Fitting a minibinder to the helices and strands of a TonB domain

A surface that mixes greasy patches with charges of both signs poses an awkward chemical problem. A binder has to cover the hydrocarbon while leaving the polar groups either a partner or access to water. The site here, on a TonB C-terminal domain-containing protein from an unclassified Bacteroidota bacterium, is such a surface, built from helices, strands and the loops between them.

The target sequence is: MKYGLLFLFLMSFAVGQAQVNQQVRVDREASFPGGDEAMVAYIWQNLQPTEASKGNVIMGDIIVSVDILPDGRPENFVFLQKVGMGIDEQVQELLSKKTFVASIQNGIEVKMNIVLTIPIRARH

The starting minibinder, 73 residues long, is: GPFEFFFNEGPASPSERLSYALYLYYREGGPPLSEEEQRRIEERIVEALEEGPLTTEDIRRLVREVLEELARQ

Backbone model:
């Protein structure tokens, strides 16, 4: 009885502190510097034609998930949708060269997974 | 030669049209645009789309007008 009440009090204190400390606030989302539209423009400026794209009109979206590390490096590219013709690989390379804006949660830069959509509207 | 990126003349989103506007601007050697400049360009695109589809030349003119207005302020 006596130790049971003390245990409940200590458990209540510990649980209350844990719940307060486990609250997560996203202070800043991870993103490409300048925003999604600047990212798309950067990619469009730097894409190069491939033999497979010759004589073709491309009308599609690349959808790719990527981890943005606390230092802004992108890693772990997973393509959810591709356009093919060797274009997807160039997009990954171009994104890999950029330092992203990292997520901040509870005042700390952290890894965050984001999904990027890159419309491709091009011909060669 | 390089890819020719083209503006979809259908009902493209304002976001995609801003991307195209930035592409044209940077391809032509424009200096980096601030987030505020980009926001103002997107606002103008949204307003212009209420009047009808936008051509490439409309987009070029729209960007020039927004940046000239901001330079006067």
């Amino acid at each position: 009885m006596k130790y049971g009440l003390l245990f409940l009090f200590l458990m209540s204190f510990a649980v209350g502190q844990a719940q307060v400390n486990q609250q997560v606030r996203v202070d800043r989302e991870a993103s490409f510097p300048g925003g999604d539209e600047a990212m798309v423009a950067y990619i469009w400026q730097n894409l190069q034609p491939t033999e497979a794209s010759k004589g073709n009109v491309i009308m599609g979206d690349i959808i790719v998930s990527v981890d943005i590390l606390p230092d802004g490096r992108p890693e772990n590219f997973v393509f959810l949708q591709k356009v093919g013709m060797g274009i997807d690989e160039q997009v990954q390379e171009l994104l890999s060269k950029k330092t992203f804006v990292a997520s901040i949660q509870n005042g700390i830069e952290v890894k965050m997974n984001i999904v990027l959509t890159i419309p491709i509207r091009a011909r060669h | 030669g390089p890819f020719e990126f083209f503006f979809n003349e259908g009902p493209a989103s304002p976001s995609e049209r801003l991307s195209y506007a930035l592409y044209l601007y940077y391809r032509e050697g424009g200096p980096p645009l601030s987030e505020e400049e980009q926001r103002r360009i997107e606002e103008r695109i949204v307003e212009a789309l209420e009047e009808g589809p936008l051509t490439t030349e409309d987009i070029r003119r729209l960007v020039r007008e927004v940046l000239e207005e901001l330079a006067r302020q």

All the structures and outcomes below are computed predictions, and none comes from an experiment.

At the start, the binder's N-terminal loop runs along the target's R121 to H124, while its first helix lies across the target helix bearing E37, V40, A41, W44 and Q45. Each mutant is compared with the baseline, meaning the best design so far.

Does the E4D mutant hold onto the target as well as the starting design? No, it is predicted to hold on less well. The binder's E4 meets the target's R123 through both a backbone hydrogen bond and a salt bridge. Aspartate keeps the first and loses the second, probably because it is one carbon shorter. The binder's E16 also ends up near the like charge of the target's D61.

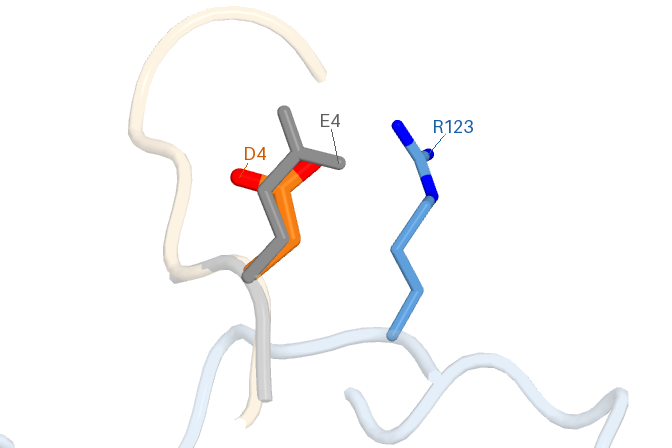
E4D beside the target's R123, with the old side chain in gray, the new one in orange and target residues in blue. Here and below, any dashes link polar atoms that lie close in one sampled model; only those that persist from model to model count as bonds in the text.

Should we worry that F3I+Y20F might wreck binding? No, predicted binding stays about the same, and the baseline stands. The binder's F3 fills a broad pocket made by the target's L47, Q48, P49, S53, I58, I87, A122 and H124. Isoleucine retains L47, Q48, P49 and H124, apparently enough in this pairing. At binder position 20, phenylalanine rests on the target's W44 as tyrosine does, which suggests the hydroxyl is dispensable.

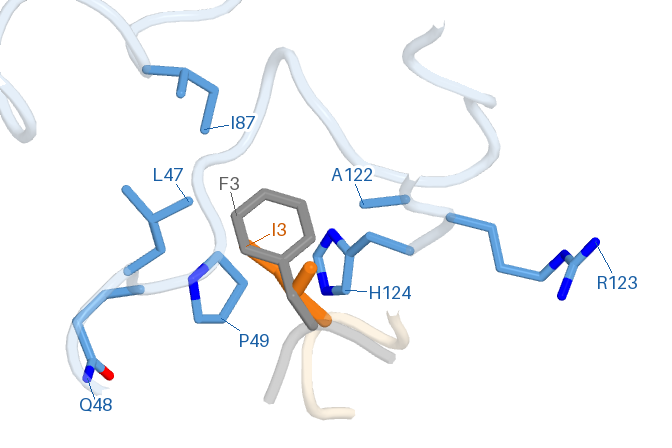
F3I among the target's L47, Q48, P49, I87, A122, R123 and H124.

Would E4Y be worth keeping? No, predicted binding declines sharply. The mutant cannot be placed on the target with confidence, so there are no new contacts to inspect. Tyrosine removes the charge that pairs with the target's R123 and adds a bulky ring. Since aspartate also loses that salt bridge at a smaller cost, bulk or the complete loss of charge may account for the difference.

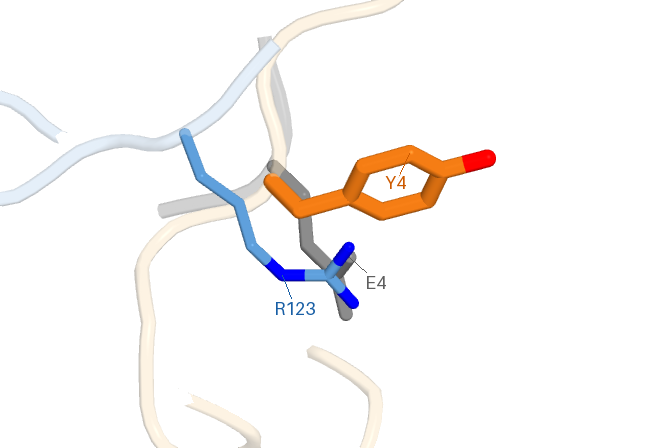
E4Y with the target's R123.

Does S19A+Y23V improve the fit at the interface? No, modelled binding is far worse, and no reliable arrangement of the complex emerges. In the baseline, the binder's S19 sits against the target's E37 and V40, and its Y23 spreads over A41, W44 and Q45. Valine has much less reach than tyrosine and is less suited to a helix, while alanine drops the serine hydroxyl. Either change could be responsible.

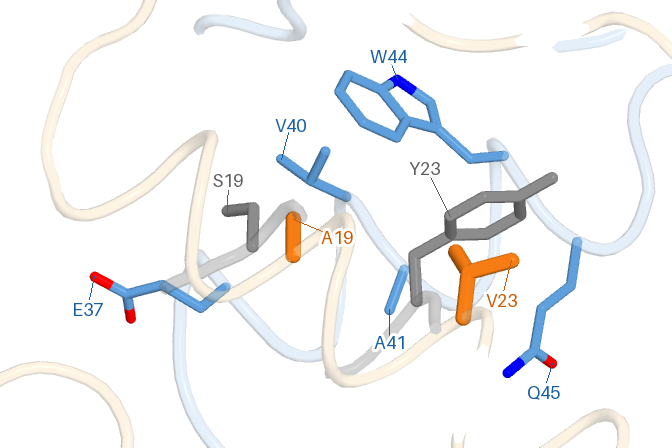
S19A+Y23V facing the target's E37, V40, A41, W44 and Q45.

Is it fair to claim that S15R binds better than the baseline? No, it is predicted to bind worse. The binder's S15 touches the target's E37 and hydrogen bonds to it. Arginine keeps touching E37 and forms salt bridges with both it and D36, which looks like a gain, so the contacts do not explain the result. Pinning down a long, flexible side chain may cost more than these charge pairs return.

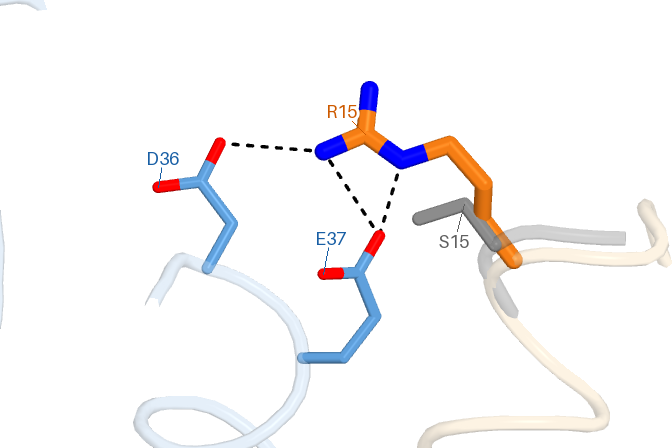
S15R next to the target's D36 and E37.

What is F3V likely to do to binding? It is expected to weaken it greatly, with no trustworthy placement on the target. Valine is just one carbon smaller than the isoleucine tolerated alongside Y20F. A reasonable inference is that the pocket around the target's L47 and P49 needs a minimum of hydrophobic bulk, and valine falls short.

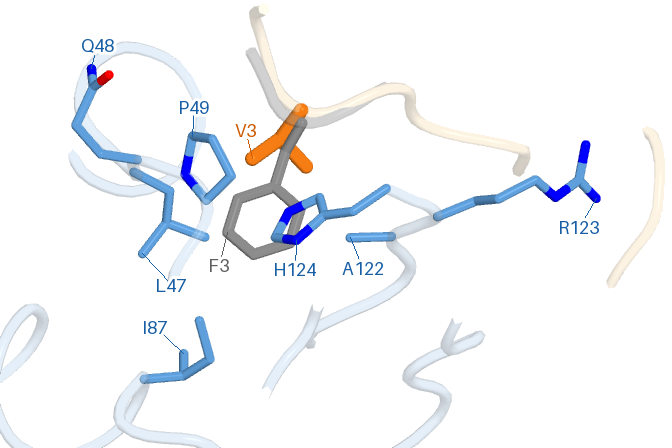
F3V with the target's L47, Q48, P49, I87, A122, R123 and H124.

Does S19G keep the baseline's grip? No, the predicted grip is much weaker, and the position of the binder becomes uncertain. Glycine removes the side chain that lies against the target's E37 and V40, and its flexibility tends to destabilize helices. Both mutants that trim binder position 19 fare badly, though only this one tests the position alone.

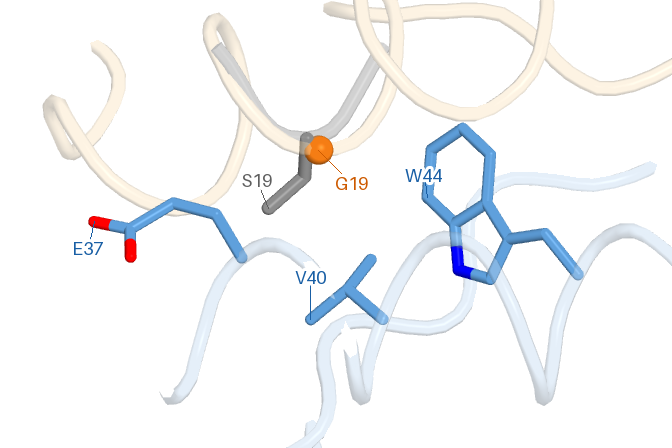
S19G opposite the target's E37, V40 and W44.

Is there reason to fear that E42K will spoil binding? No, it should enhance it greatly, according to the prediction. E42, on the binder's second helix, holds a negative charge close to the target's negative E37. Lysine turns that repulsion into a salt bridge, and the binder's E9 also picks up a salt bridge with the target's R123. Unlike S15R, this change removes an unfavorable pairing as it adds a favorable one, which probably explains the benefit. E42K becomes the baseline.

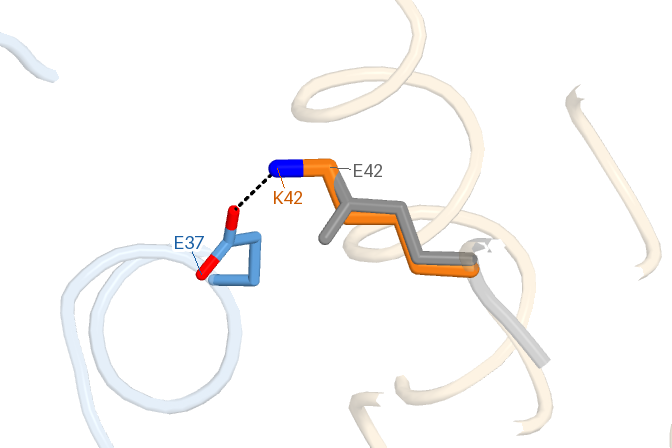
E42K beside the target's E37.

If L18N were adopted, would it earn its place? No, computed binding falls a long way. Leucine and asparagine at binder position 18 both touch the target's E37. Elsewhere, the binder's Y26 gains contact with the target's Q45, and the salt bridge from E9 to R123 disappears. These shifts hardly explain so large a drop. Leucine may shield the interface or support the binder's own helix in a way that a polar amide cannot.

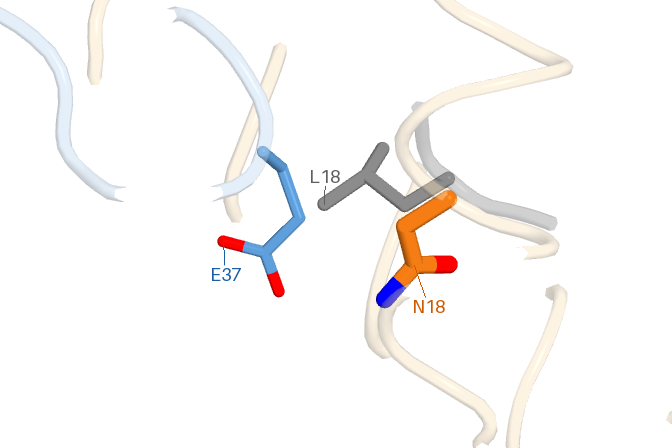
L18N against the target's E37.

Does F7I make for a better match with the target? Yes, predicted binding improves. Neither side chain at this position in the binder's loop makes lasting contact with the target, so the effect is presumably indirect. The binder's Y26 gains contact with the target's Q45, while Y23 leaves A41 and E9 loses its salt bridge with R123. The Y26 and E9 shifts also appear with L18N, so they cannot explain the gain on their own. F7I joins E42K in the baseline.

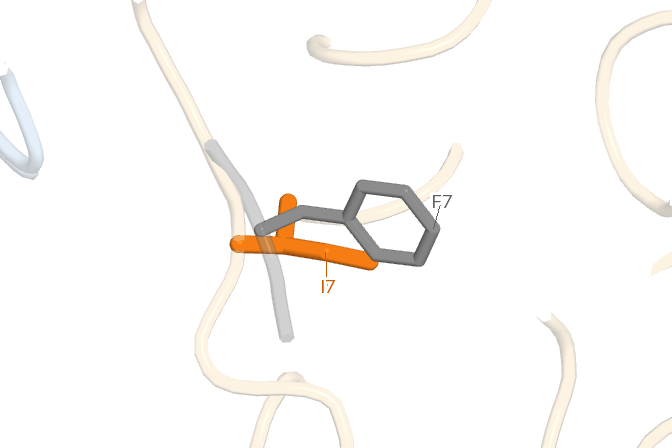
F7I, with no target residue near enough to be drawn.

Suppose someone claims that N8D+Q38M beats the baseline: should we agree? Yes, it is predicted to bind better. The binder's N8 only grazes the target's M59, and aspartate there has no consistent contact. On the second helix, Q38 brushes the target's G34 and A38, whereas methionine settles onto G34, where the lack of a side chain leaves room for a flexible, nonpolar neighbor.

The binder's E35 now touches the target's P33 and hydrogen bonds to the G34 backbone, and its Y26 reaches A41. In exchange, the binder's E16 loses its salt bridge with R121, and S19 loses a hydrogen bond to the target's E37 backbone. The second helix seems better seated, but neither change is tested alone, so the credit stays with the pair. Both are carried forward.

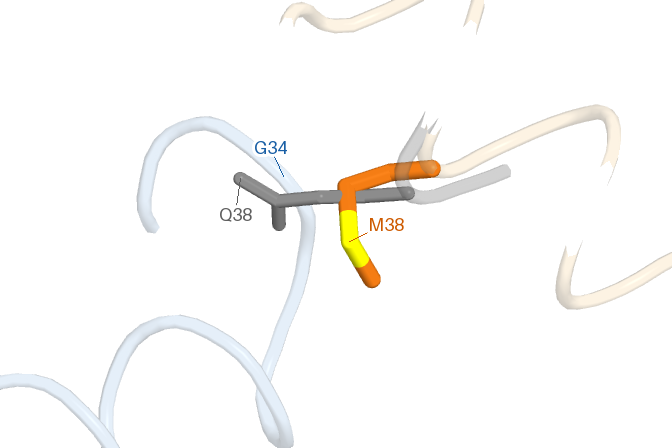
Q38M near the target's G34, with the old binder overlaid on the new pose.

What should we expect from Y26K? A large loss of predicted binding. The binder's Y26 now lies on the target's A41 and Q45, and lysine finds no stable contact in its place. The binder's E35 also lets go of P33 and G34, and its E16 leaves P119. A broad ring seems to suit this uncharged patch better than a mobile, charged chain, and may help steady the rest of the binder.

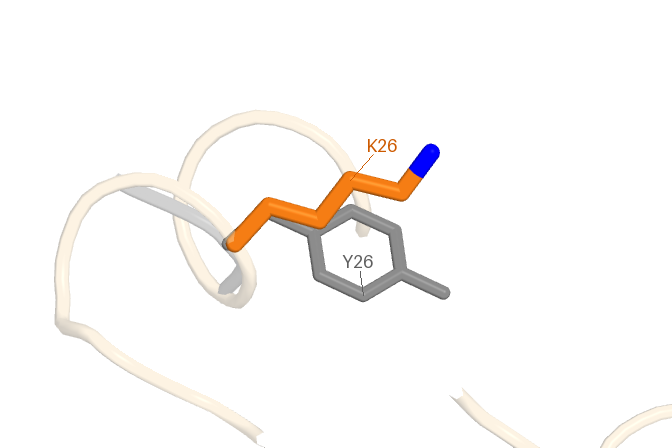
Y26K, with the old binder overlaid on the new pose and no target residue close enough to show.

Does S15Y+Y20F hold on as well as the baseline? No, its modelled hold is far weaker. Tyrosine at binder position 15 trades the hydrogen bond with the target's E37 for one to the T117 backbone, and touches D36, E37, V40 and P119. F20 stays on W44. Other contacts shift: the binder's E16 regains R121 and L22 and Y23 meet A38 and A41, but Y26 leaves A41 and E35 leaves P33 and G34. Given the earlier tolerance of Y20F and the result for S15R, bulk at position 15 is the likelier cause, though it is not isolated here.

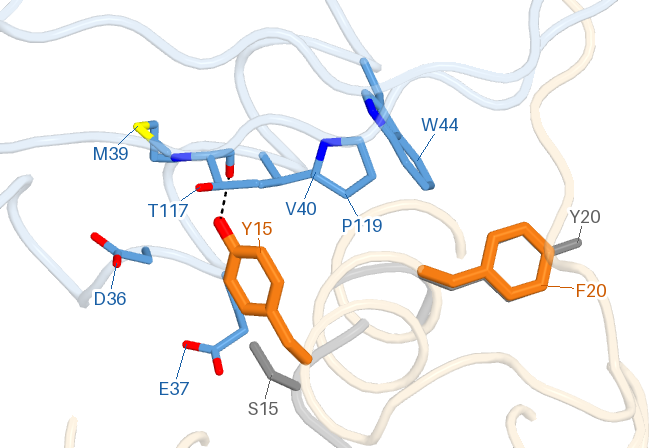
S15Y+Y20F among the target's D36, E37, M39, V40, W44, T117 and P119.

Should I7V+Y26K worry us? Yes, binding is predicted to worsen severely, and the complex has no dependable pose. In this baseline the binder's I7 just skims the target's W44, while Y26 covers A41 and Q45. Y26K alone already brings a large predicted loss, so this mutant says little about valine at position 7, except that it offers no rescue.

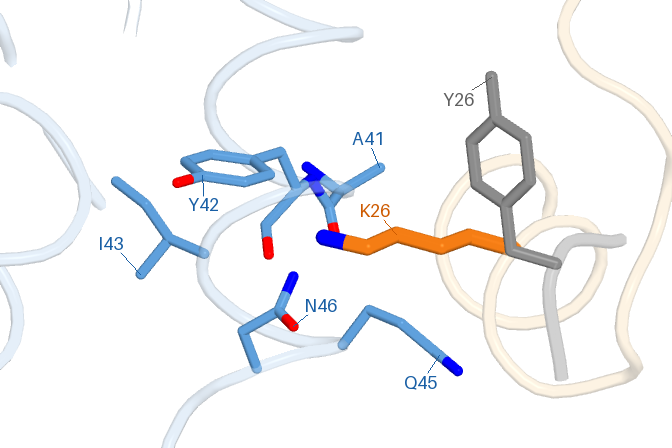
Y26K near the target's A41, Y42, I43, Q45 and N46, with the mutant overlaid on the earlier design's pose.

Would E4D be worth adopting in the present baseline? Not especially, since predicted binding barely changes, and E4 stays. By now the binder's E4 touches the target's R123 without forming a salt bridge. Aspartate gives up that touch and keeps the backbone hydrogen bond. The change that hurts the starting design is about neutral here, plausibly because there is no salt bridge left to lose.

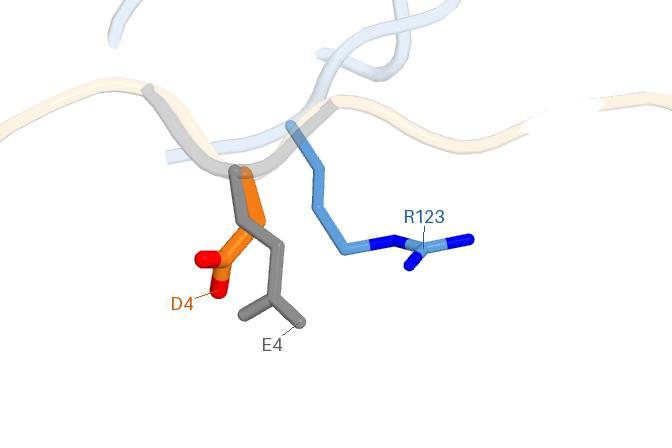
E4D alongside the target's R123.

Does F5L+Y20T improve complementarity? No, predicted binding is much worse. The binder's F5 spans the target's W44, L47 and A122, but leucine reaches only W44. Threonine at binder position 20 scarcely meets W44, and F3 slips off the target's I58. The return of the E16 salt bridge and the S19 hydrogen bond does not compensate. Stripping two rings from around the tryptophan probably leaves it poorly covered, although their separate shares are unknown.

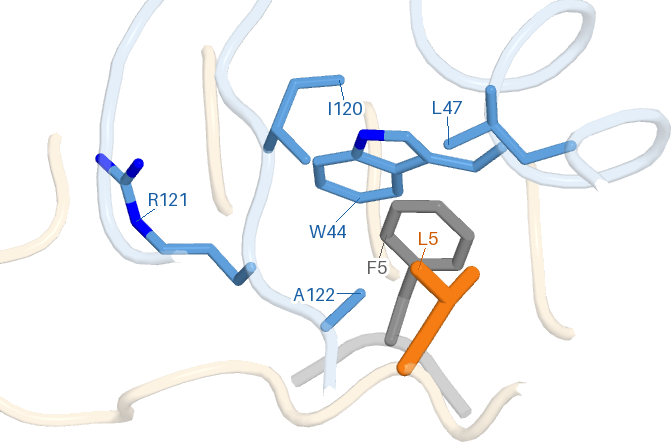
F5L with the target's W44, L47, I120, R121 and A122.

The best design overall carries F7I+N8D+Q38M+E42K. It has a confidently modelled interface and is predicted to bind far better than the starting design.

Its sequence is: GPFEFFIDEGPASPSERLSYALYLYYREGGPPLSEEEMRRIKERIVEALEEGPLTTEDIRRLVREVLEELARQ

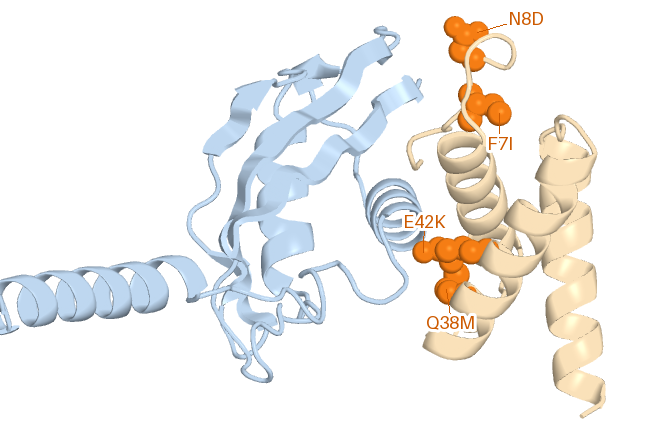
The whole final complex, with the target in pale blue, the binder in pale orange and side chains that differ from the start as orange spheres.

For this target, the predictions favor a binder loop that makes backbone hydrogen bonds to the target's R121, R123 and H124 and carries large hydrophobic side chains at positions 3, 5 and 6. Position 3 appears to need more bulk than valine, position 4 does better with an acid than with tyrosine, and position 7 prefers isoleucine to phenylalanine. They also favor keeping aromatic rings at binder positions 5, 20, 23 and 26, over the target's A41, W44 and Q45, although only position 26 is tested alone.

Around the target's E37, the predictions favor small serines at binder positions 15 and 19, leucine at 18 and, most clearly, lysine at 42, with methionine at 38 accompanied by aspartate at 8. They count against an acid at 42, bulk at 15, glycine at 19, asparagine at 18 and lysine at 26, and they show that extra contacts alone do not guarantee a better design.